# Tuning a nanobody against a bacterial transglycosylase SLT domain protein

Target, a bacterial transglycosylase SLT domain-containing protein: MPAIDIPPPQQERIVCSITAAAKYDVPANIVLAIAEKEGGKPGQWVRNTNGTHDVGPMQFNTSYLNQLAKYGITPEDVASSGCYSYDLAAWRLAVHIKNDKGDLWTKVANYHSRTPYYNEVYKADLMVRANKWADWLDAFLKGGIVEVVQVQPEPITPEYQKSMQMHTASMTYVPRKIMVSSD

Starting nanobody: QVQLVESGGGLVQAGGSLRLSCAASRRSFRTYVVAWFRQAPGKEREFVAKILPYNGRTTYGDSVKGRFTISRDNAEYLVYLQMDSLKPEDTAVYYCAASKFPPIPLGEEGYDYWGQGTQVTVSS

Predicted structure:
Amino acid sequence: MPAIDIPPPQQERIVCSITAAAKYDVPANIVLAIAEKEGGKPGQWVRNTNGTHDVGPMQFNTSYLNQLAKYGITPEDVASSGCYSYDLAAWRLAVHIKNDKGDLWTKVANYHSRTPYYNEVYKADLMVRANKWADWLDAFLKGGIVEVVQVQPEPITPEYQKSMQMHTASMTYVPRKIMVSSD
Amino acid sequence: QVQLVESGGGLVQAGGSLRLSCAASRRSFRTYVVAWFRQAPGKEREFVAKILPYNGRTTYGDSVKGRFTISRDNAEYLVYLQMDSLKPEDTAVYYCAASKFPPIPLGEEGYDYWGQGTQVTVSS
């Protein structure tokens, strides 16, 4: 089936994972692999044997979320639909890749556990998923459905230009040439 | 690199309303935590309000809760601060600030991008 027949929850996972990966400059196939492995849904709370819960699309553990409470982050934020939970997960991954020691896959698997046994189990499964997602991304991009995301400067927004022009116009004479954004 | 510019400041009588706008130079702004801060003469910079990306959840400082509203436009390139029931104590330079990272920074030092500020003066 072509990519356009993907169910809405799968579409959200794919779009949010790719968007978040681009934002934090981490591999999109790895973020997709983590999202697939966690396999959560909006509003989902899964009880663990130790009394904690795994919350939302990215299955954030409530013990971890408690550490983030000082930043005002709530379990409801990561339980919600949309990209917030994927953004937070990709940020968390980026911190591990930047700050941890070891090869890439050990650092990626620290997302799940720093304990060597659990790290090795997680990375082995994740590498299989990431390879499949790499193949999917290659096929998807060659199919022309989504342009390849490359590092390039973002254009300046018309709203910013208008605000800057109005801010400075009160102080100097400037002949008017106004471009109106039709957004 | 995101640049921010505030607009909409000015002189207003007590009890009046004013709407501030924050425009960002880059569309990536829509994925950032955005906040308003203010600084009155001789005082330290004070947190006013913040809004999360995506879910739009808001947080307010105690001194403005119930009177001010932070919001994003549909395109999420523009953030507003609607200020109602203004008091002389609200007189300050208002700053727009943004952070790329989802953990909400503690205080002003956690925000990486700042505008130059816009003056709000509330007369008696």

Numbering is sequential along each chain, rather than following an antibody scheme. The binder's CDR2 meets target Asp77, Tyr84 and Asp87, while CDR3 lies against target Tyr24, Tyr71, Ile73, Leu88 and Trp91. CDR1 and the framework reach target Lys23 and the stretch from Glu154 to Met164.

All structures and binding effects here are computed, not measured. Each candidate is built on and compared with the parent, the best design so far.

## 1. Ser28Gly

Taken on its own, Ser28Gly is predicted to disfavor binding. Binder position 28 loses its backbone hydrogen bond to target Glu154, and binder Tyr32 leaves target Lys23. Glycine still has the backbone atoms for that bond, so added CDR1 flexibility may be responsible.

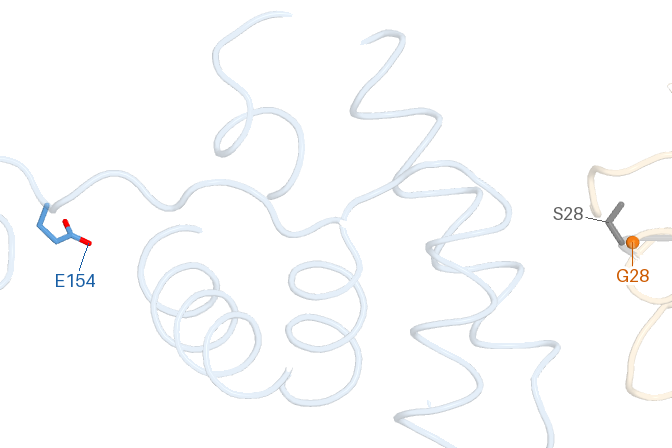
Ser28Gly near target Glu154, with the old side chain gray, the new residue orange and target residues blue. Each close-up shows one of several predicted models, with close polar atoms joined by dashes; only those that persist from model to model count as bonds in the text.

## 2. Tyr32Phe/Arg57His

Modeled together, Tyr32Phe/Arg57His appear to impair binding. Binder Phe32 loses the tyrosine's packing on target Lys23. His57 hydrogen-bonds to target Asp77, but gives up arginine's salt bridge there and its bond to the target Gly72 backbone. Either mutation could be responsible.

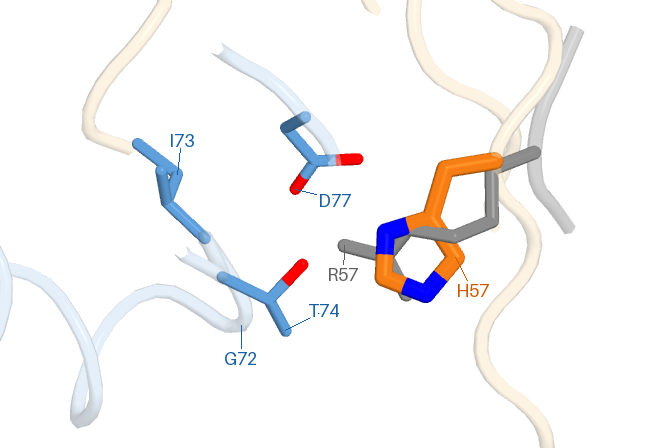
Arg57His with target Gly72, Ile73, Thr74 and Asp77.

## 3. Arg27Tyr/Ser28Pro/Tyr54Ser

The Arg27Tyr/Ser28Pro/Tyr54Ser variant is expected to bind far less strongly than the parent, and no reliable pose emerges. In the parent, binder residues 27 and 28 bond to target Glu154 through their backbones, and proline lacks an amide hydrogen to donate. Serine is also too small to replace Tyr54's packing on target Cys83, Tyr84 and Asp87.

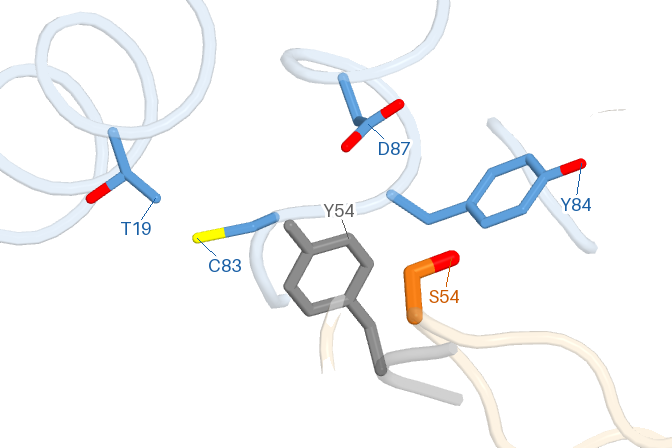
Tyr54Ser overlaid on the parent's pose, near target Cys83, Tyr84 and Asp87.

## 4. Asn55Asp/Arg57Asp/Phe101Tyr

Once Asn55Asp/Arg57Asp/Phe101Tyr is introduced, predicted binding becomes much weaker, without a dependable pose. Both binder partners of target Asp77 now share its negative charge, making repulsion plausible. Tyr101 also adds a hydroxyl where phenylalanine packs on target Tyr24 and Trp91, an effect that cannot be separated here.

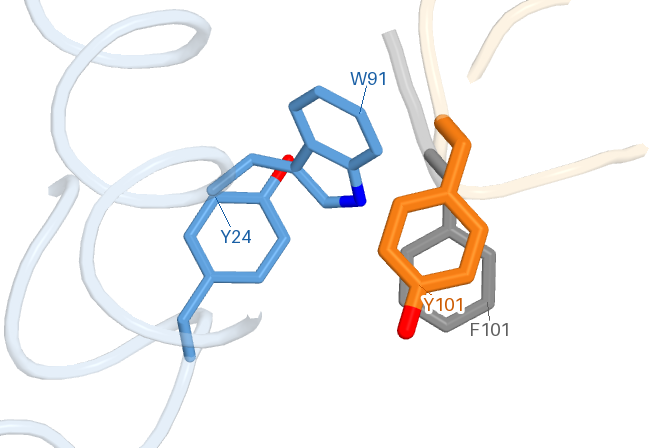
Phe101Tyr overlaid on the parent's pose, beside target Tyr24 and Trp91.

## 5. Arg26Tyr/Thr31Gly/Tyr54Met

Arg26Tyr/Thr31Gly/Tyr54Met is predicted to give a far poorer binder, whose placement is uncertain. The mutations replace binder Arg26, which bonds to the target Glu154 backbone, Thr31, which packs on target Lys23, and Tyr54, which bonds to target Asp87. Any of these changes could matter.

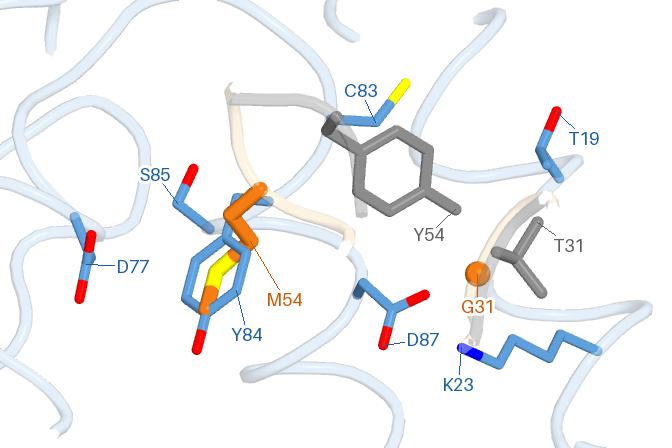
Tyr54Met and Thr31Gly overlaid on the parent's pose, near target Lys23, Cys83, Tyr84 and Asp87.

## 6. Tyr54Leu/Asn55Gln/Lys100Val

The set Tyr54Leu/Asn55Gln/Lys100Val greatly underperforms the parent in prediction and yields no trustworthy complex. Besides removing the binder's Tyr54 ring, it lengthens the side chain that bonds to target Asp77 and shortens the one lying along target Lys23 and Tyr24. The starting design remains the parent.

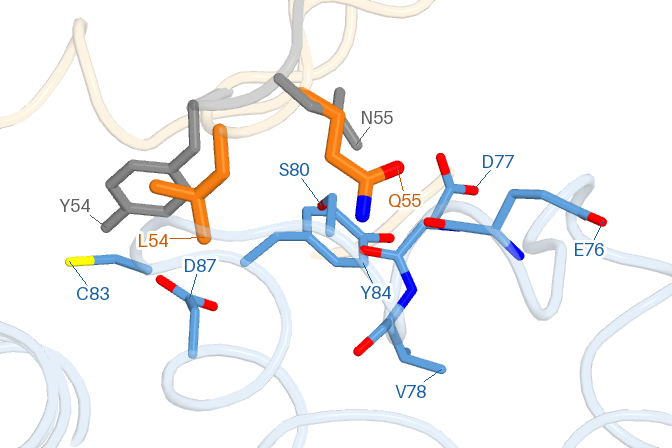
Tyr54Leu and Asn55Gln overlaid on the parent's pose, near target Asp77, Tyr84 and Asp87.

## 7. Asn55His/Pro103Ile

Taken together, Asn55His/Pro103Ile are predicted to favor binding. Binder His55 keeps the hydrogen bond to target Asp77 and adds packing on target Asp77, Ser80 and Tyr84. Ile103 retains target Tyr71, Ile73 and Trp91 while reaching Leu68, and binder Pro102 gains packing and a backbone bond with target Tyr84. Fuller packing may explain the gain, and both mutations enter the parent.

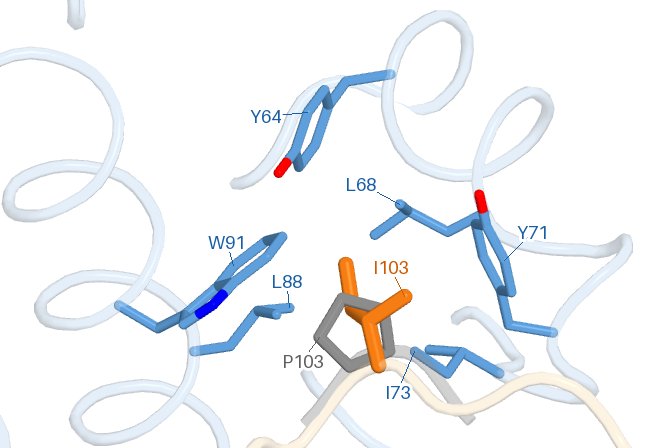
Pro103Ile among target Leu68, Tyr71, Ile73, Leu88 and Trp91.

## 8. Tyr54Leu

Modeled alone, Tyr54Leu appears to impair binding severely, leaving no credible pose. Leucine offers neither a flat ring for target Cys83 and Tyr84 nor a hydroxyl for target Asp87. Binder Tyr54 therefore looks like an anchor, and its loss may have contributed to candidates 3, 5 and 6.

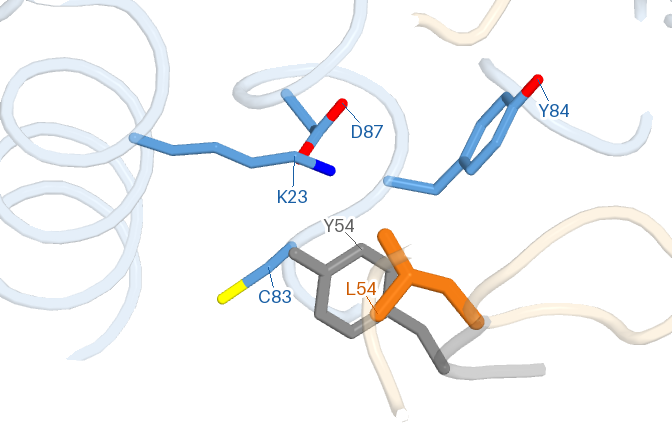
Tyr54Leu near target Cys83, Tyr84 and Asp87.

## 9. His55Tyr

The His55Tyr variant seems, in the model, to bind much less strongly than the parent. Binder Tyr55 packs only on target Ser80, abandoning Asp77 and Tyr84, and binder Pro102 loses its backbone bond to target Tyr84. The larger ring probably cannot fit where histidine reaches Asp77.

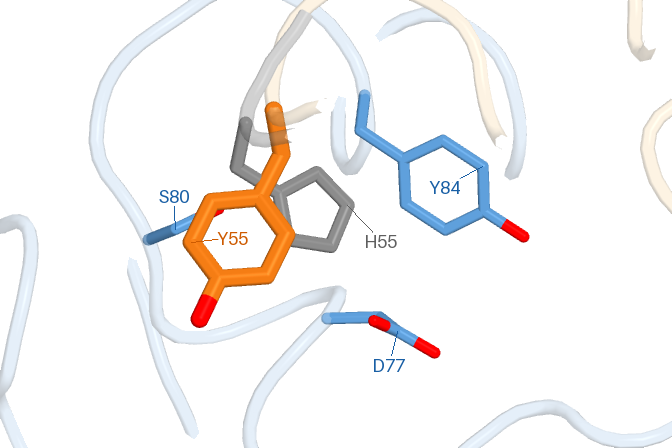
His55Tyr with target Asp77, Ser80 and Tyr84.

## 10. Tyr32Phe/Arg57His/Ile104Gly

With Tyr32Phe/Arg57His/Ile104Gly introduced, the nanobody becomes a tighter predicted binder, and this candidate is the new parent. Binder His57 again trades arginine's salt bridge for a hydrogen bond to target Asp77. Position 32 has no stable contact before or after, and position 104 only grazes target Tyr71 either way.

These contacts do not explain the gain. Candidate 2 fared worse with two of these mutations, so Gly104 or the His55/Ile103 background may make the difference.

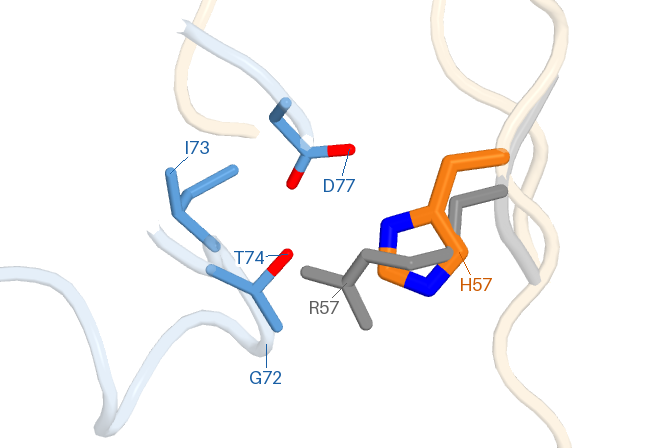
Arg57His near target Gly72, Ile73, Thr74 and Asp77.

## 11. Ile103Pro

Ile103Pro is predicted to give a better binder, and the reversion is carried forward. Proline keeps target Leu68 and Tyr71, exchanging Trp91 for Ile73 and Leu88, while binder Phe101 shifts from target Tyr24 to Tyr71. A rigid ring may suit the loop now that Gly104 follows it. The result also hints that His55 drove candidate 7, although the backgrounds differ.

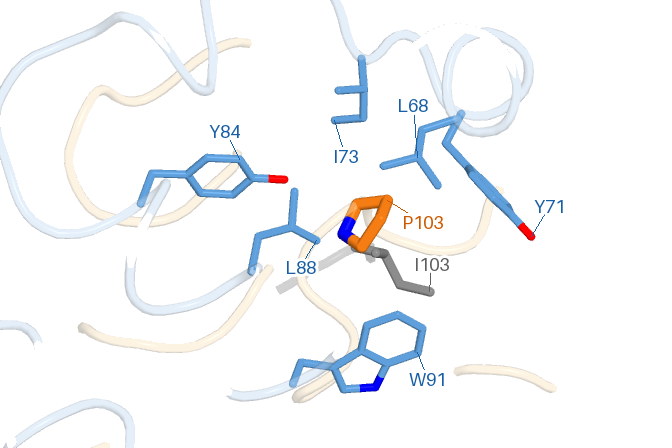
Ile103Pro among target Leu68, Tyr71, Ile73, Leu88 and Trp91.

## 12. Ser28Thr/His55Ser/Pro102Leu

Against the parent, the set Ser28Thr/His55Ser/Pro102Leu falls far short in computed binding. Binder Thr28 only brushes target Glu154, and Ser55 loses the hydrogen bond to target Asp77 and the packing on Tyr84. Leu102 leaves target Trp91, and its backbone bonds to target Tyr24 instead of Tyr84. Two mutations thus loosen the hold on Tyr84, though neither is tested alone.

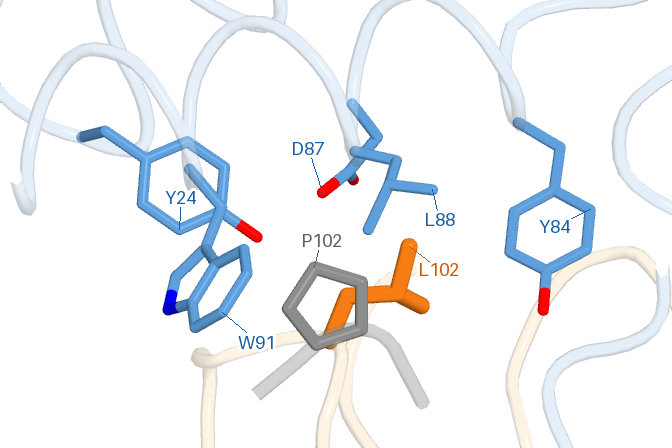
Pro102Leu with target Tyr24, Tyr84, Asp87, Leu88 and Trp91.

## 13. Leu52Arg

By itself, Leu52Arg is predicted to disfavor binding strongly. Binder Arg52 keeps leucine's packing on target Ile73 and Tyr84, adding a salt bridge to Asp77 and a bond to the Gly72 backbone. However, binder His55 loses contact with target Asp77, and His57 stops packing on it. A new salt bridge apparently does not repay displacing existing partners.

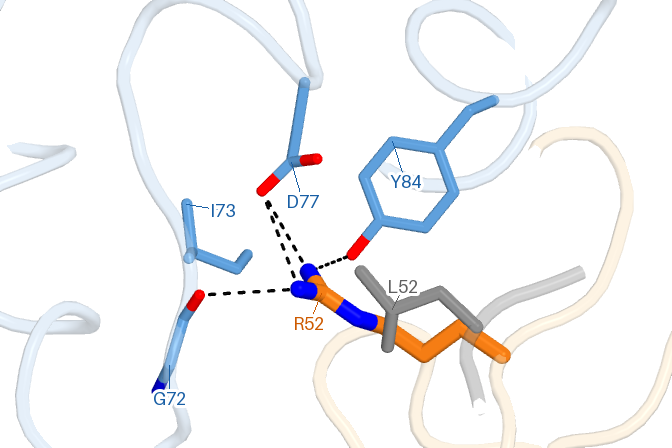
Leu52Arg with target Gly72, Ile73, Asp77 and Tyr84.

## 14. Ser28Lys

As modeled, Ser28Lys appears to leave binding about unchanged, and the parent stays. Binder Lys28 loses the backbone bond to target Glu154 and forms no lasting salt bridge. That bond therefore looks dispensable here, consistent with flexibility being glycine's problem in candidate 1.

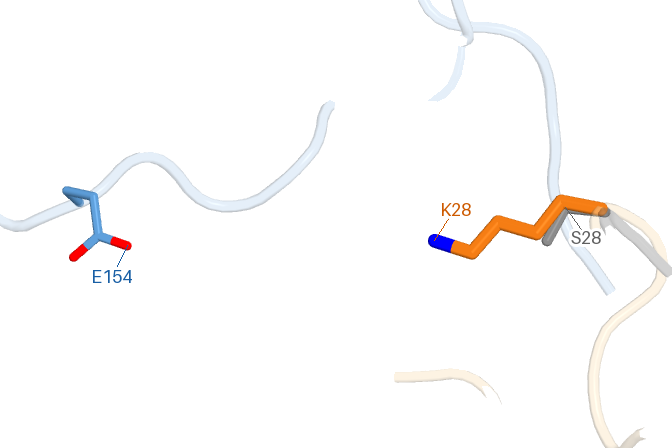
Ser28Lys near target Glu154.

## 15. Pro102Tyr/Pro103Asp

The Pro102Tyr/Pro103Asp variant is expected to bind far more weakly than the parent, and its pose is unresolved. Binder Tyr102 brings bulk where proline fits against target Tyr84, Leu88 and Trp91, while Asp103 puts charge beside target Leu68 and Ile73. Crowding, charge burial and lost rigidity could each contribute.

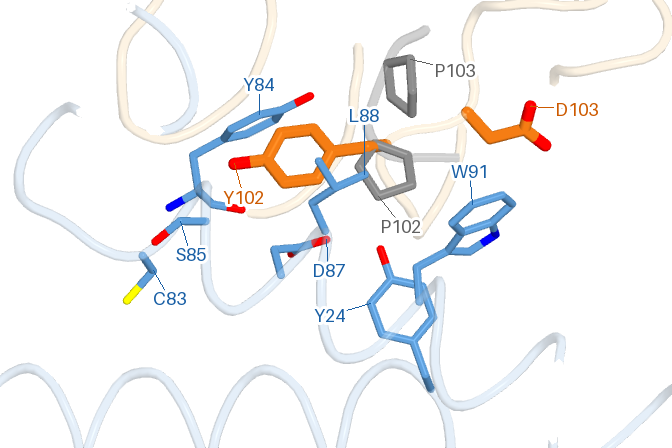
Pro102Tyr and Pro103Asp overlaid on the parent's pose, near target Tyr84, Asp87, Leu88 and Trp91.

## The resulting design

The best design is candidate 11: QVQLVESGGGLVQAGGSLRLSCAASRRSFRTFVVAWFRQAPGKEREFVAKILPYHGHTTYGDSVKGRFTISRDNAEYLVYLQMDSLKPEDTAVYYCAASKFPPGPLGEEGYDYWGQGTQVTVSS

It carries Tyr32Phe/Asn55His/Arg57His/Ile104Gly and is predicted to bind far better than the starting nanobody, with a confidently modeled interface.

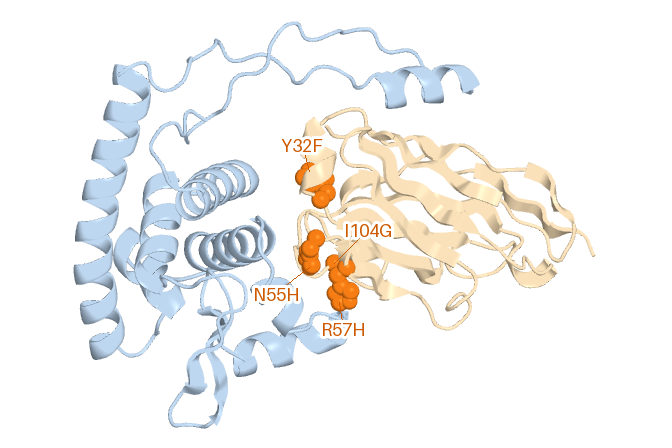
The final complex, with the target pale blue, the binder pale orange and side chains that differ from the start as orange spheres.

## What this target wants

In CDR2, the predictions favor Tyr54, whose ring packs on target Cys83 and Tyr84 and whose hydroxyl suits Asp87. They favor nonpolar Leu52 against target Ile73 and Tyr84, and a compact hydrogen-bonding ring, His55, at target Asp77. His57 shares that aspartate, though its own benefit is unproven.

In CDR3, they favor aromatic Phe101 and the rigid Pro102 and Pro103 against target Leu68, Tyr71, Ile73, Tyr84, Leu88 and Trp91. Binder Lys100 and Thr31 lie on target Lys23. Framework residues 3, 5 and 23 to 25 hold the target segment around Thr157 and Tyr160, but their preferences are untested.

Single mutations argue against leucine at binder position 54, tyrosine at 55, arginine at 52 and glycine at 28, where lysine is tolerated. Combined mutations suggest, less firmly, avoiding acids beside target Asp77 and bulk or charge in place of the paired prolines.